How can a binder cover aromatic and aliphatic side chains while satisfying the polar groups among them? That is the problem posed by this site on the eukaryotic cyclin-dependent kinases regulatory subunit, where largely hydrophobic strands meet loops bearing tyrosine, histidine, glutamate and asparagine.

Target: MPSQQIQYSEKYYDDTYEYRHVILPPDIAKLLPKNRLLSEAEWRGLGVQQSRGWVHYAIHRPEPNILLFRRPKQTDTQQTQNNIVSKQQQSQEQRPVDVLP

Starting nanobody: QVQLQESGGGLVQAGGSLRLSCAASGTILKDYKVGWYRQAPGKERELVAGILPLGVRGYADSVKSRFTISRDNAKNTVYLQMNSLKPEDTAVYYCAAQRLSDLNYRYWGQGTQVTVSS

Computed backbone of the complex, before any changes:
């Protein structure tokens, strides 16, 4: 039975960025604009729920239903502030599992 | 059908190096998330290194700076270069692959033994 929910990958990291990708179900993926990155308002309008600072940074052409996100890695102080502001939006985020791709 | 085949394991002295290879058939690995896992006897399988389609690479803290994951798209092969090997690196090493649409790895190799002697 195919999933009808938006699914969120574990987070993964390089030296500069924190990353995750989002898997859109088919009914939502149909609404994606062709070959264009989404603004925060646009991907939130599709139902993606995640904390602030995430940027849709690239298109994964073999699987167009995938939204690729990254944000700069944060200091402990910035992380605490972002977590407080974004608590209600984080209900859909995966548990923190340390992320290797 | 996607198939993964690991090679390059063996016995090596502490401080030595090995390069593991994960060759694929039936698909193009550049479009996949590929990970190297290892499992020592009596322990859970752990992710050691991974590489994403756009080239983002990540490592477990225990191997950071000593191991390097890379991909050769012309050979459809992912490598794990393991330097400064320690006895605690002894394990069976597995290559795994998934599309980003999958939440879990779907394809696994058979594993290759790495044994590091003191």
């Amino acid at each position: 039975m195919p999933s009808q929910q938006i699914q969120y990958s574990e987070k993964y990291y390089d030296d500069t960025y924190e990353y995750r990708h989002v898997i859109l179900p088919p009914d939502i993926a149909k609404l994606l604009p062709k070959n264009r990155l989404l603004s925060e308002a646009e991907w939130r309008g599709l139902g993606v729920q995640q904390s602030r600072g995430w940027v849709h940074y690239a298109i994964h052409r073999p699987e167009p239903n995938i939204l690729l996100f990254r944000r700069p890695k944060q200091t402990d102080t910035q992380q605490t502030q972002n977590n407080i502001v974004s608590k209600q939006q984080q209900s859909q985020e995966q548990r923190p599992v340390d992320v290797l791709p | 059908q996607v198939q993964l085949q690991e090679s390059g394991g063996g016995l090596v002295q502490a401080g030595g190096s090995l390069r593991l290879s994960c060759a694929a058939s039936g698909t193009i690995l550049k479009d996949y998330k590929v990970g190297w896992y290892r499992q020592a006897p009596g322990k859970e399988r752990e992710l050691v290194a991974g590489i994403l389609p756009l080239g983002v690479r990540g490592y477990a803290d225990s191997v950071k700076s000593r191991f390097t994951i890379s991909r050769d798209n012309a050979k459809n092969t992912v490598y794990l270069q393991m330097n400064s090997l320690k006895p605690e690196d002894t394990a069976v090493y597995y290559c795994a692959a998934q599309r980003l649409s999958d939440l879990n790895y779907r394809y696994w190799g058979q594993g290759t033994q790495v044994t590091v002697s003191s």

Numbering is sequential along each chain, and CDR1 to CDR3 are the nanobody's binding loops. Each mutant is compared with its parent, the best design so far. All structures and binding effects are computed, with no experimental test.

## Mutant 1

Problem: What does L52F+V56P do in CDR2?

Solution: The rank hardly changes, so the parent stays. Binder F52 keeps target Y12 and adds I84, while binder P56 keeps target Y19 and adds Y12. The pose shifts and binder L103 leaves target I23, perhaps offsetting these gains.

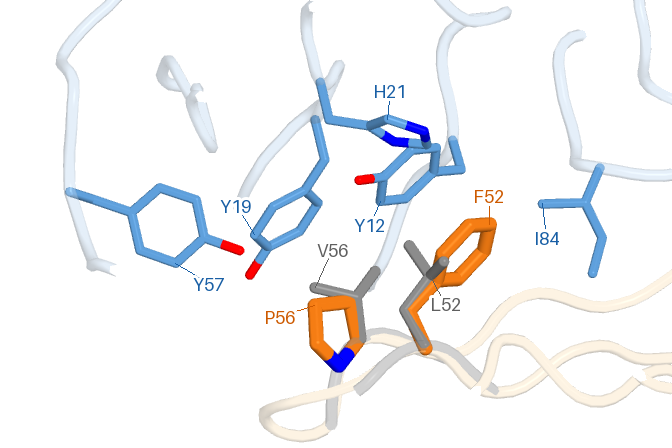
L52F+V56P near target Y12, Y19 and I84, the parent overlaid on the new pose, with old side chains gray, new ones orange and target residues blue. Here and below, any dashes link polar atoms that lie close in one sampled model; some don't hold up in repeat predictions, and the text doesn't count them.

## Mutant 2

Problem: How does D31Y+K33R+L52Y+V56I, spanning CDR1 and CDR2, fare?

Solution: It ranks better and becomes the parent. In a shifted pose, binder Y31 reaches target H60 as well as P62, and binder I56 spans target Y12 and Y19. Binder Y52 keeps target Y12, while R33 loses the lysine's contact with target P101. Broader packing against rings may help, but no swap is isolated.

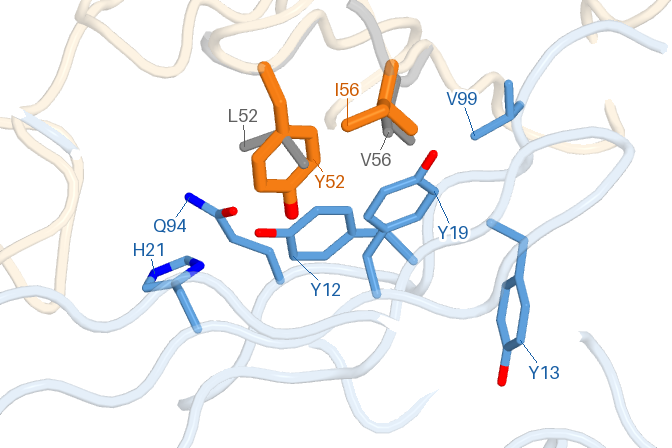
L52Y+V56I near target Y12 and Y19, the parent overlaid on the new pose.

## Mutant 3

Problem: What follows from K30S+G58T, in CDR1 and CDR2?

Solution: Predicted affinity increases, and both swaps are kept. Binder position 30 has no steady contact either way, and position 58 goes from grazing target V97 to grazing Y12 and Y13. The pose shifts, parting binder Y31 from target H60 and breaking binder R99's salt bridge to target E63. These contacts leave the gain unexplained.

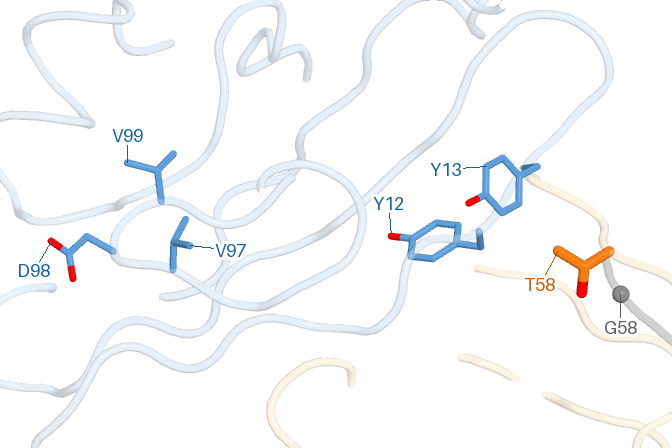
G58T near target Y12, Y13 and V97.

## Mutant 4

Problem: What if Y31D+Y52R replaces two rings with charges?

Solution: The design ranks about level, and the parent stays. The new side chains still meet target P62 and Y12, respectively, suggesting that neither contact needs a ring. Binder S101 loses its hydrogen bond to target N65 without evident cost.

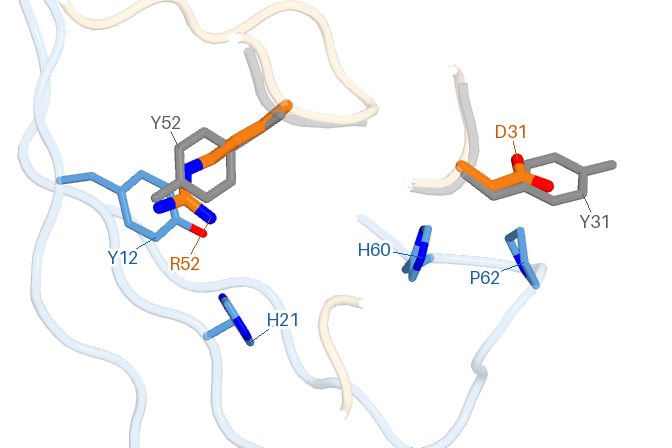
Y31D+Y52R near target P62 and Y12.

## Mutant 5

Problem: Where does Y52V+P53L+L54Y+L100F, in CDR2 and CDR3, rank?

Solution: Far lower. Binder L53 only brushes target H60, where proline sat snugly, and binder Y54 trades target L68 for a hydrogen bond to the target's I59 backbone. Binder F100 keeps leucine's contacts and adds target L68. The pose shifts, so the added bulk may fit poorly despite new contacts.

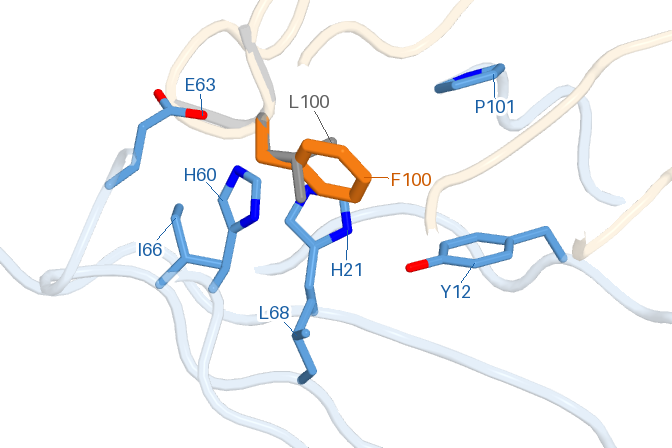
L100F among target H21, H60, I66 and L68.

## Mutant 6

Problem: How does Y52H+R99D+L100F+S101D, which makes CDR3 more acidic, compare?

Solution: It ranks far worse, and no reliable pose emerges. In the parent, binder R99, L100 and S101 all touch target E63. Two aspartates could repel that carboxylate, though the other swaps may contribute.

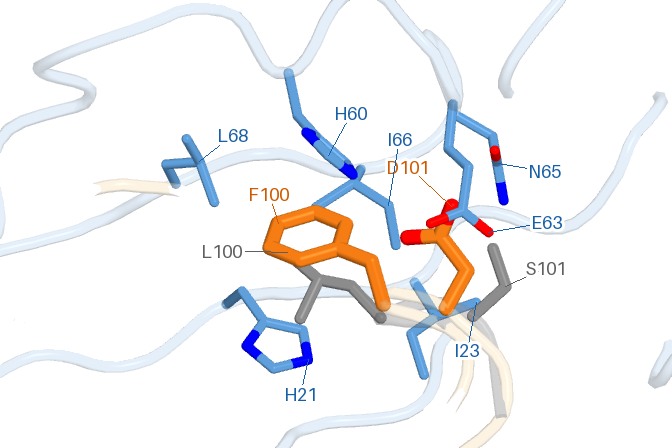
L100F+S101D laid onto the parent's pose, near target H21, E63 and N65.

## Mutant 7

Problem: What comes of shortening two CDR3 leucines with L100V+L103V?

Solution: The modelled interaction gets much weaker. Binder V103 still meets target Q7, and V100 keeps target H21, H60 and I66 but loses its backbone hydrogen bond to E63. Binder S101 also releases target N65. Valine branches close to the backbone and may seat this loop differently.

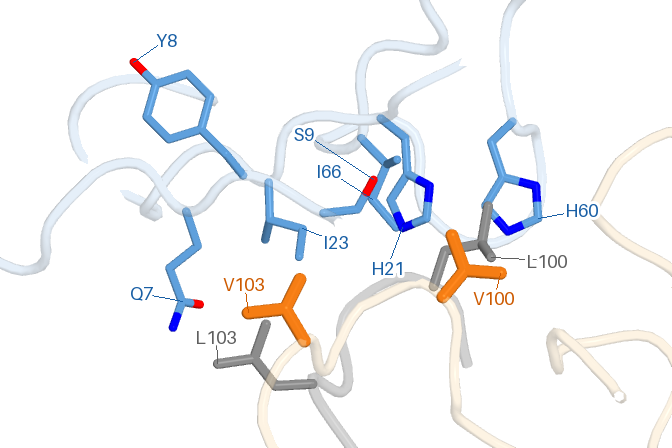
L100V+L103V near target Q7, H21, H60 and I66.

## Mutant 8

Problem: Does Y31F+Y52S change the ranking?

Solution: Hardly, and the parent stays. Binder F31 rests on target P62 as tyrosine does, while binder S52 gives up target Y12. That contact appears dispensable here.

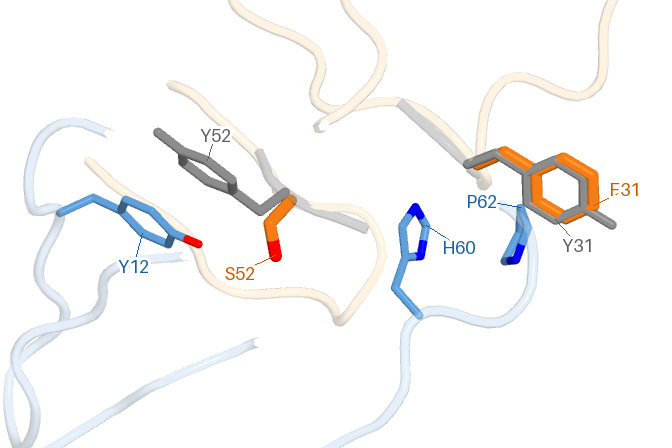
Y31F+Y52S near target P62 and Y12.

## Mutant 9

Problem: What happens when Y52K+R57N moves a positive charge along CDR2?

Solution: Predicted affinity decreases sharply. Binder K52 keeps target Y12, and position 57 grazes target D14 instead of Y13. The likelier damage lies in CDR3: as the pose shifts, binder L100 and S101 lose their backbone hydrogen bonds to target E63, and that leucine leaves target I66.

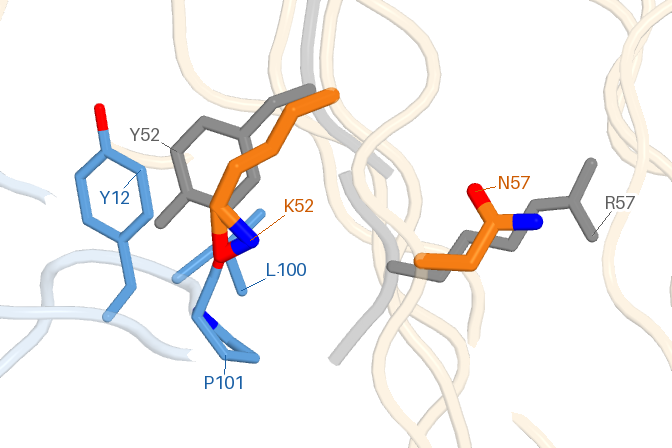
Y52K+R57N near target Y12, L100 and P101.

## Mutant 10

Problem: What is the effect of Y32L+Y105F, in CDR1 and CDR3?

Solution: The mutant ranks higher and takes over as parent. Neither position steadily touches the target before or after, so contacts offer no explanation. An effect on loop shape is possible.

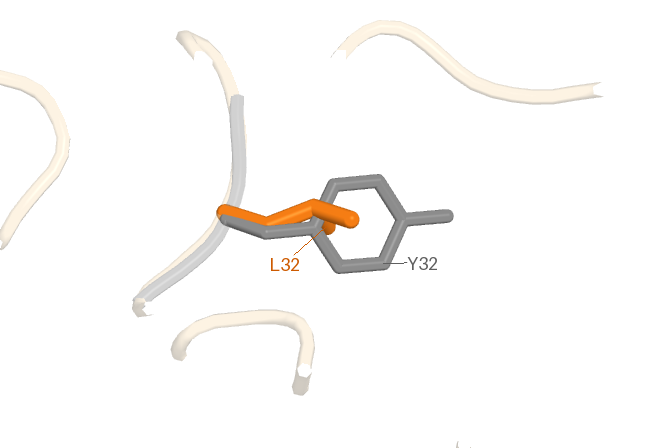
Y32L, with no target residue close enough to draw.

## Mutant 11

Problem: How does S30E+Y52L+I56V+T58L affect the modelled interaction?

Solution: It gets far weaker. Binder E30 has no steady partner, and binder L52 and L58 lie against target Y12. Binder V56, a carbon shorter than isoleucine, keeps target Y19 but loses Y12. That lost span may matter, though four swaps blur the cause.

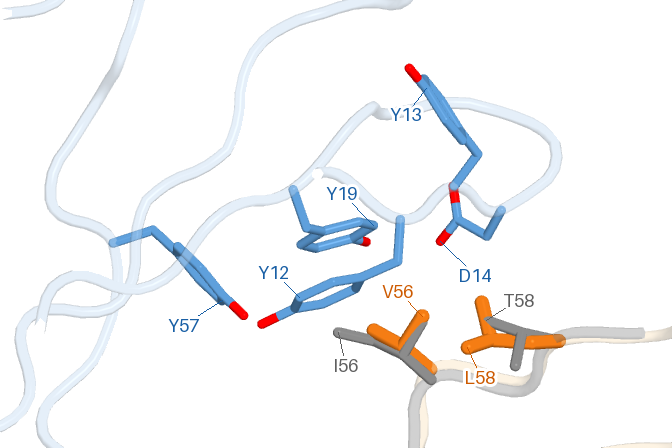
I56V+T58L near target Y12, Y13 and Y19.

## Mutant 12

Problem: What does Y52V+S101H do?

Solution: It ranks much worse. Binder V52 keeps target Y12. Binder H101 retains the backbone bond to target E63 but loses serine's side-chain hydrogen bonds to E63 and N65. Since mutant 4 tolerates losing the N65 bond, the E63 bond or histidine's bulk is the stronger suspect.

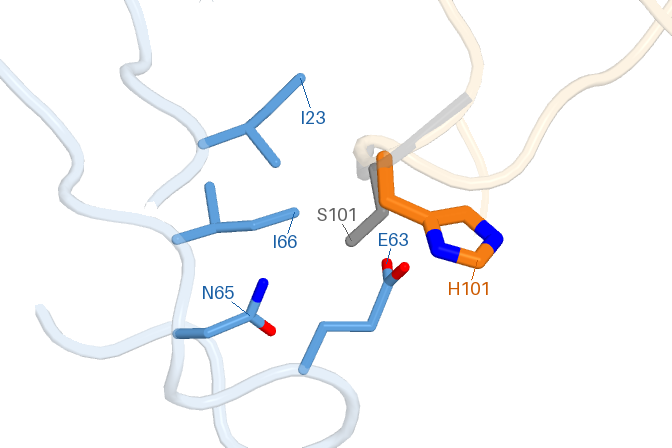
S101H near target E63 and N65.

## Mutant 13

Problem: How do two CDR2 leucines, Y52L+I56L, fare?

Solution: Predicted affinity decreases. Both keep their predecessors' contacts, binder L56 adds target D14, and binder R33 gains a salt bridge to target E10. The contacts do not explain the decline, although side-chain shape may matter.

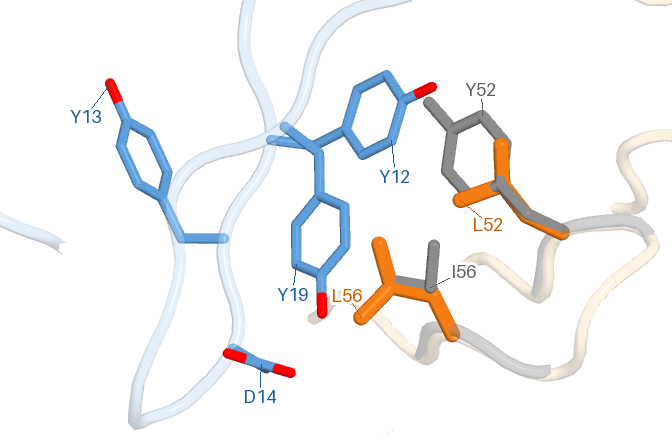
Y52L+I56L near target Y12, D14 and Y19, the parent overlaid on the new pose.

## Mutant 14

Problem: What if L54E+I56F gives CDR2 an acid and a ring?

Solution: The design ranks far lower. Binder E54 takes leucine's place against target L68, and binder F56 adds target D14 to Y12 and Y19. Holding a charge against a hydrophobic side chain is probably costly, and the ring may crowd its neighbours.

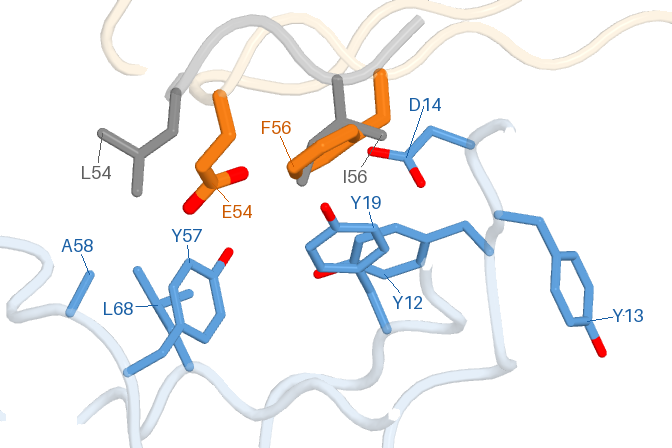
L54E+I56F near target Y12, D14, Y19 and L68.

## Mutant 15

Problem: Where does Y31D+D102Q, in CDR1 and CDR3, leave predicted affinity?

Solution: About where it was, so the parent stays. Binder D31 keeps target P62, and position 102 still lacks a steady partner. Binder L103 gains target S9 and I23 while binder S101 loses target N65, changes that may be minor or may cancel.

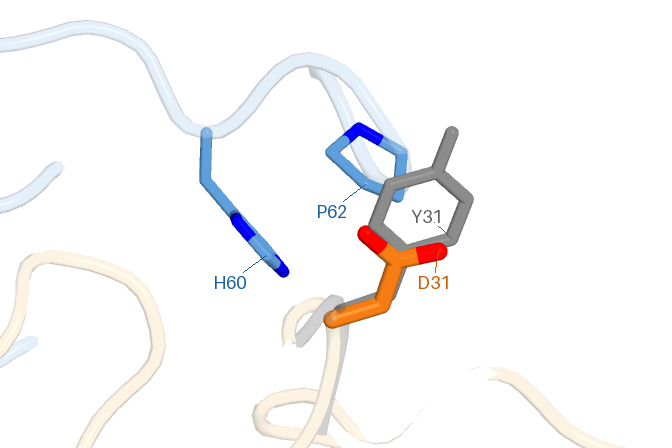
Y31D near target H60 and P62.

## Mutant 16

Problem: What does removing two hydroxyls with Y31F+Y52F do?

Solution: The modelled interaction holds steady, and the parent is retained. The rings still meet target P62 and Y12, suggesting that the hydroxyls add little.

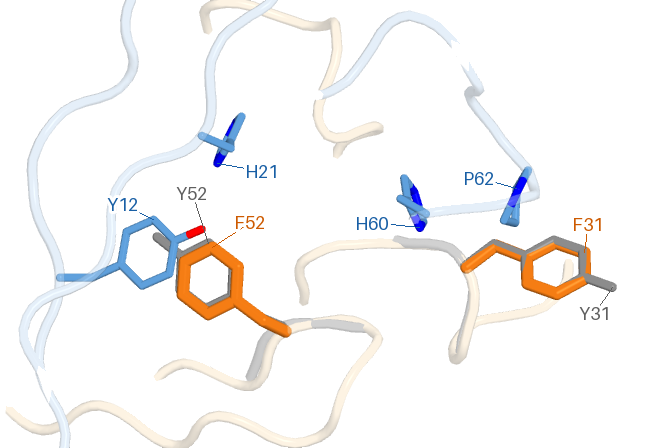
Y31F+Y52F near target P62 and Y12.

## Mutant 17

Problem: How does P53S+I56L+R99T+L103I, in CDR2 and CDR3, rank?

Solution: Far worse, with a pose too uncertain to interpret. In the parent, these positions meet target H60, the Y12 and Y19 pair, E63 and Q7, respectively. Disturbing them together may unseat both loops.

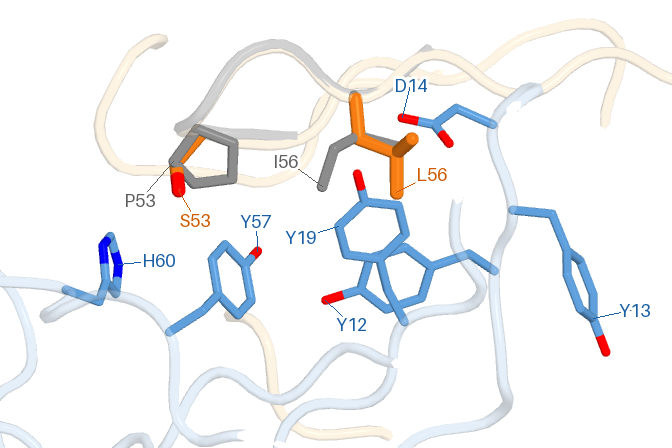
P53S+I56L laid onto the parent's pose, near target Y12, Y19 and H60.

## What the target wants

The best design is mutant 10, which carries K30S+D31Y+Y32L+K33R+L52Y+V56I+G58T+Y105F. It ranks far better than the start, with a confidently predicted interface.

Final nanobody: QVQLQESGGGLVQAGGSLRLSCAASGTILSYLRVGWYRQAPGKERELVAGIYPLGIRTYADSVKSRFTISRDNAKNTVYLQMNSLKPEDTAVYYCAAQRLSDLNFRYWGQGTQVTVSS

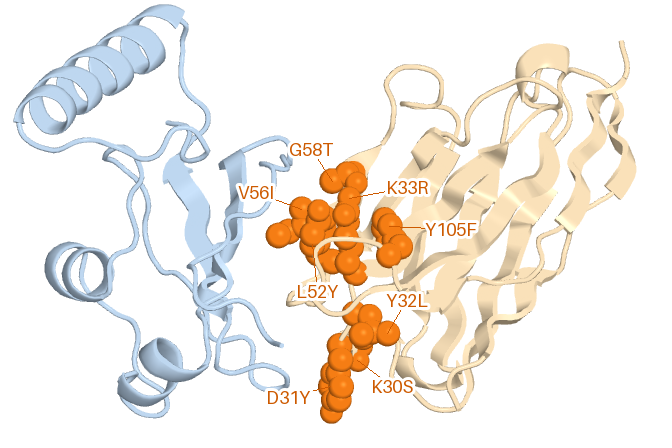
The final complex, with the target pale blue, the binder pale orange and side chains that differ from the start as orange spheres.

In CDR3, the predictions favor leucine at binder position 100, nestled against target H21, H60 and I66, with backbone hydrogen bonds to H21 and E63. They favor a small hydrogen-bonding serine at 101 facing target E63, with binder R99 alongside and binder L103 on target Q7.

In CDR2, they favor nonpolar shapes: proline at 53 against target H60, leucine at 54 against target L68, and isoleucine at 56 across target Y12 and Y19. Binder positions 31 and 52 look more permissive, with 31 accepting aspartate or phenylalanine and 52 accepting arginine, serine or phenylalanine. Positions with little or no contact can matter too.

The predictions disfavor designs with acids facing target E63 or L68, valine or phenylalanine at binder position 100, or histidine at 101. Because every mutant combines swaps, each of these single-position preferences remains an inference.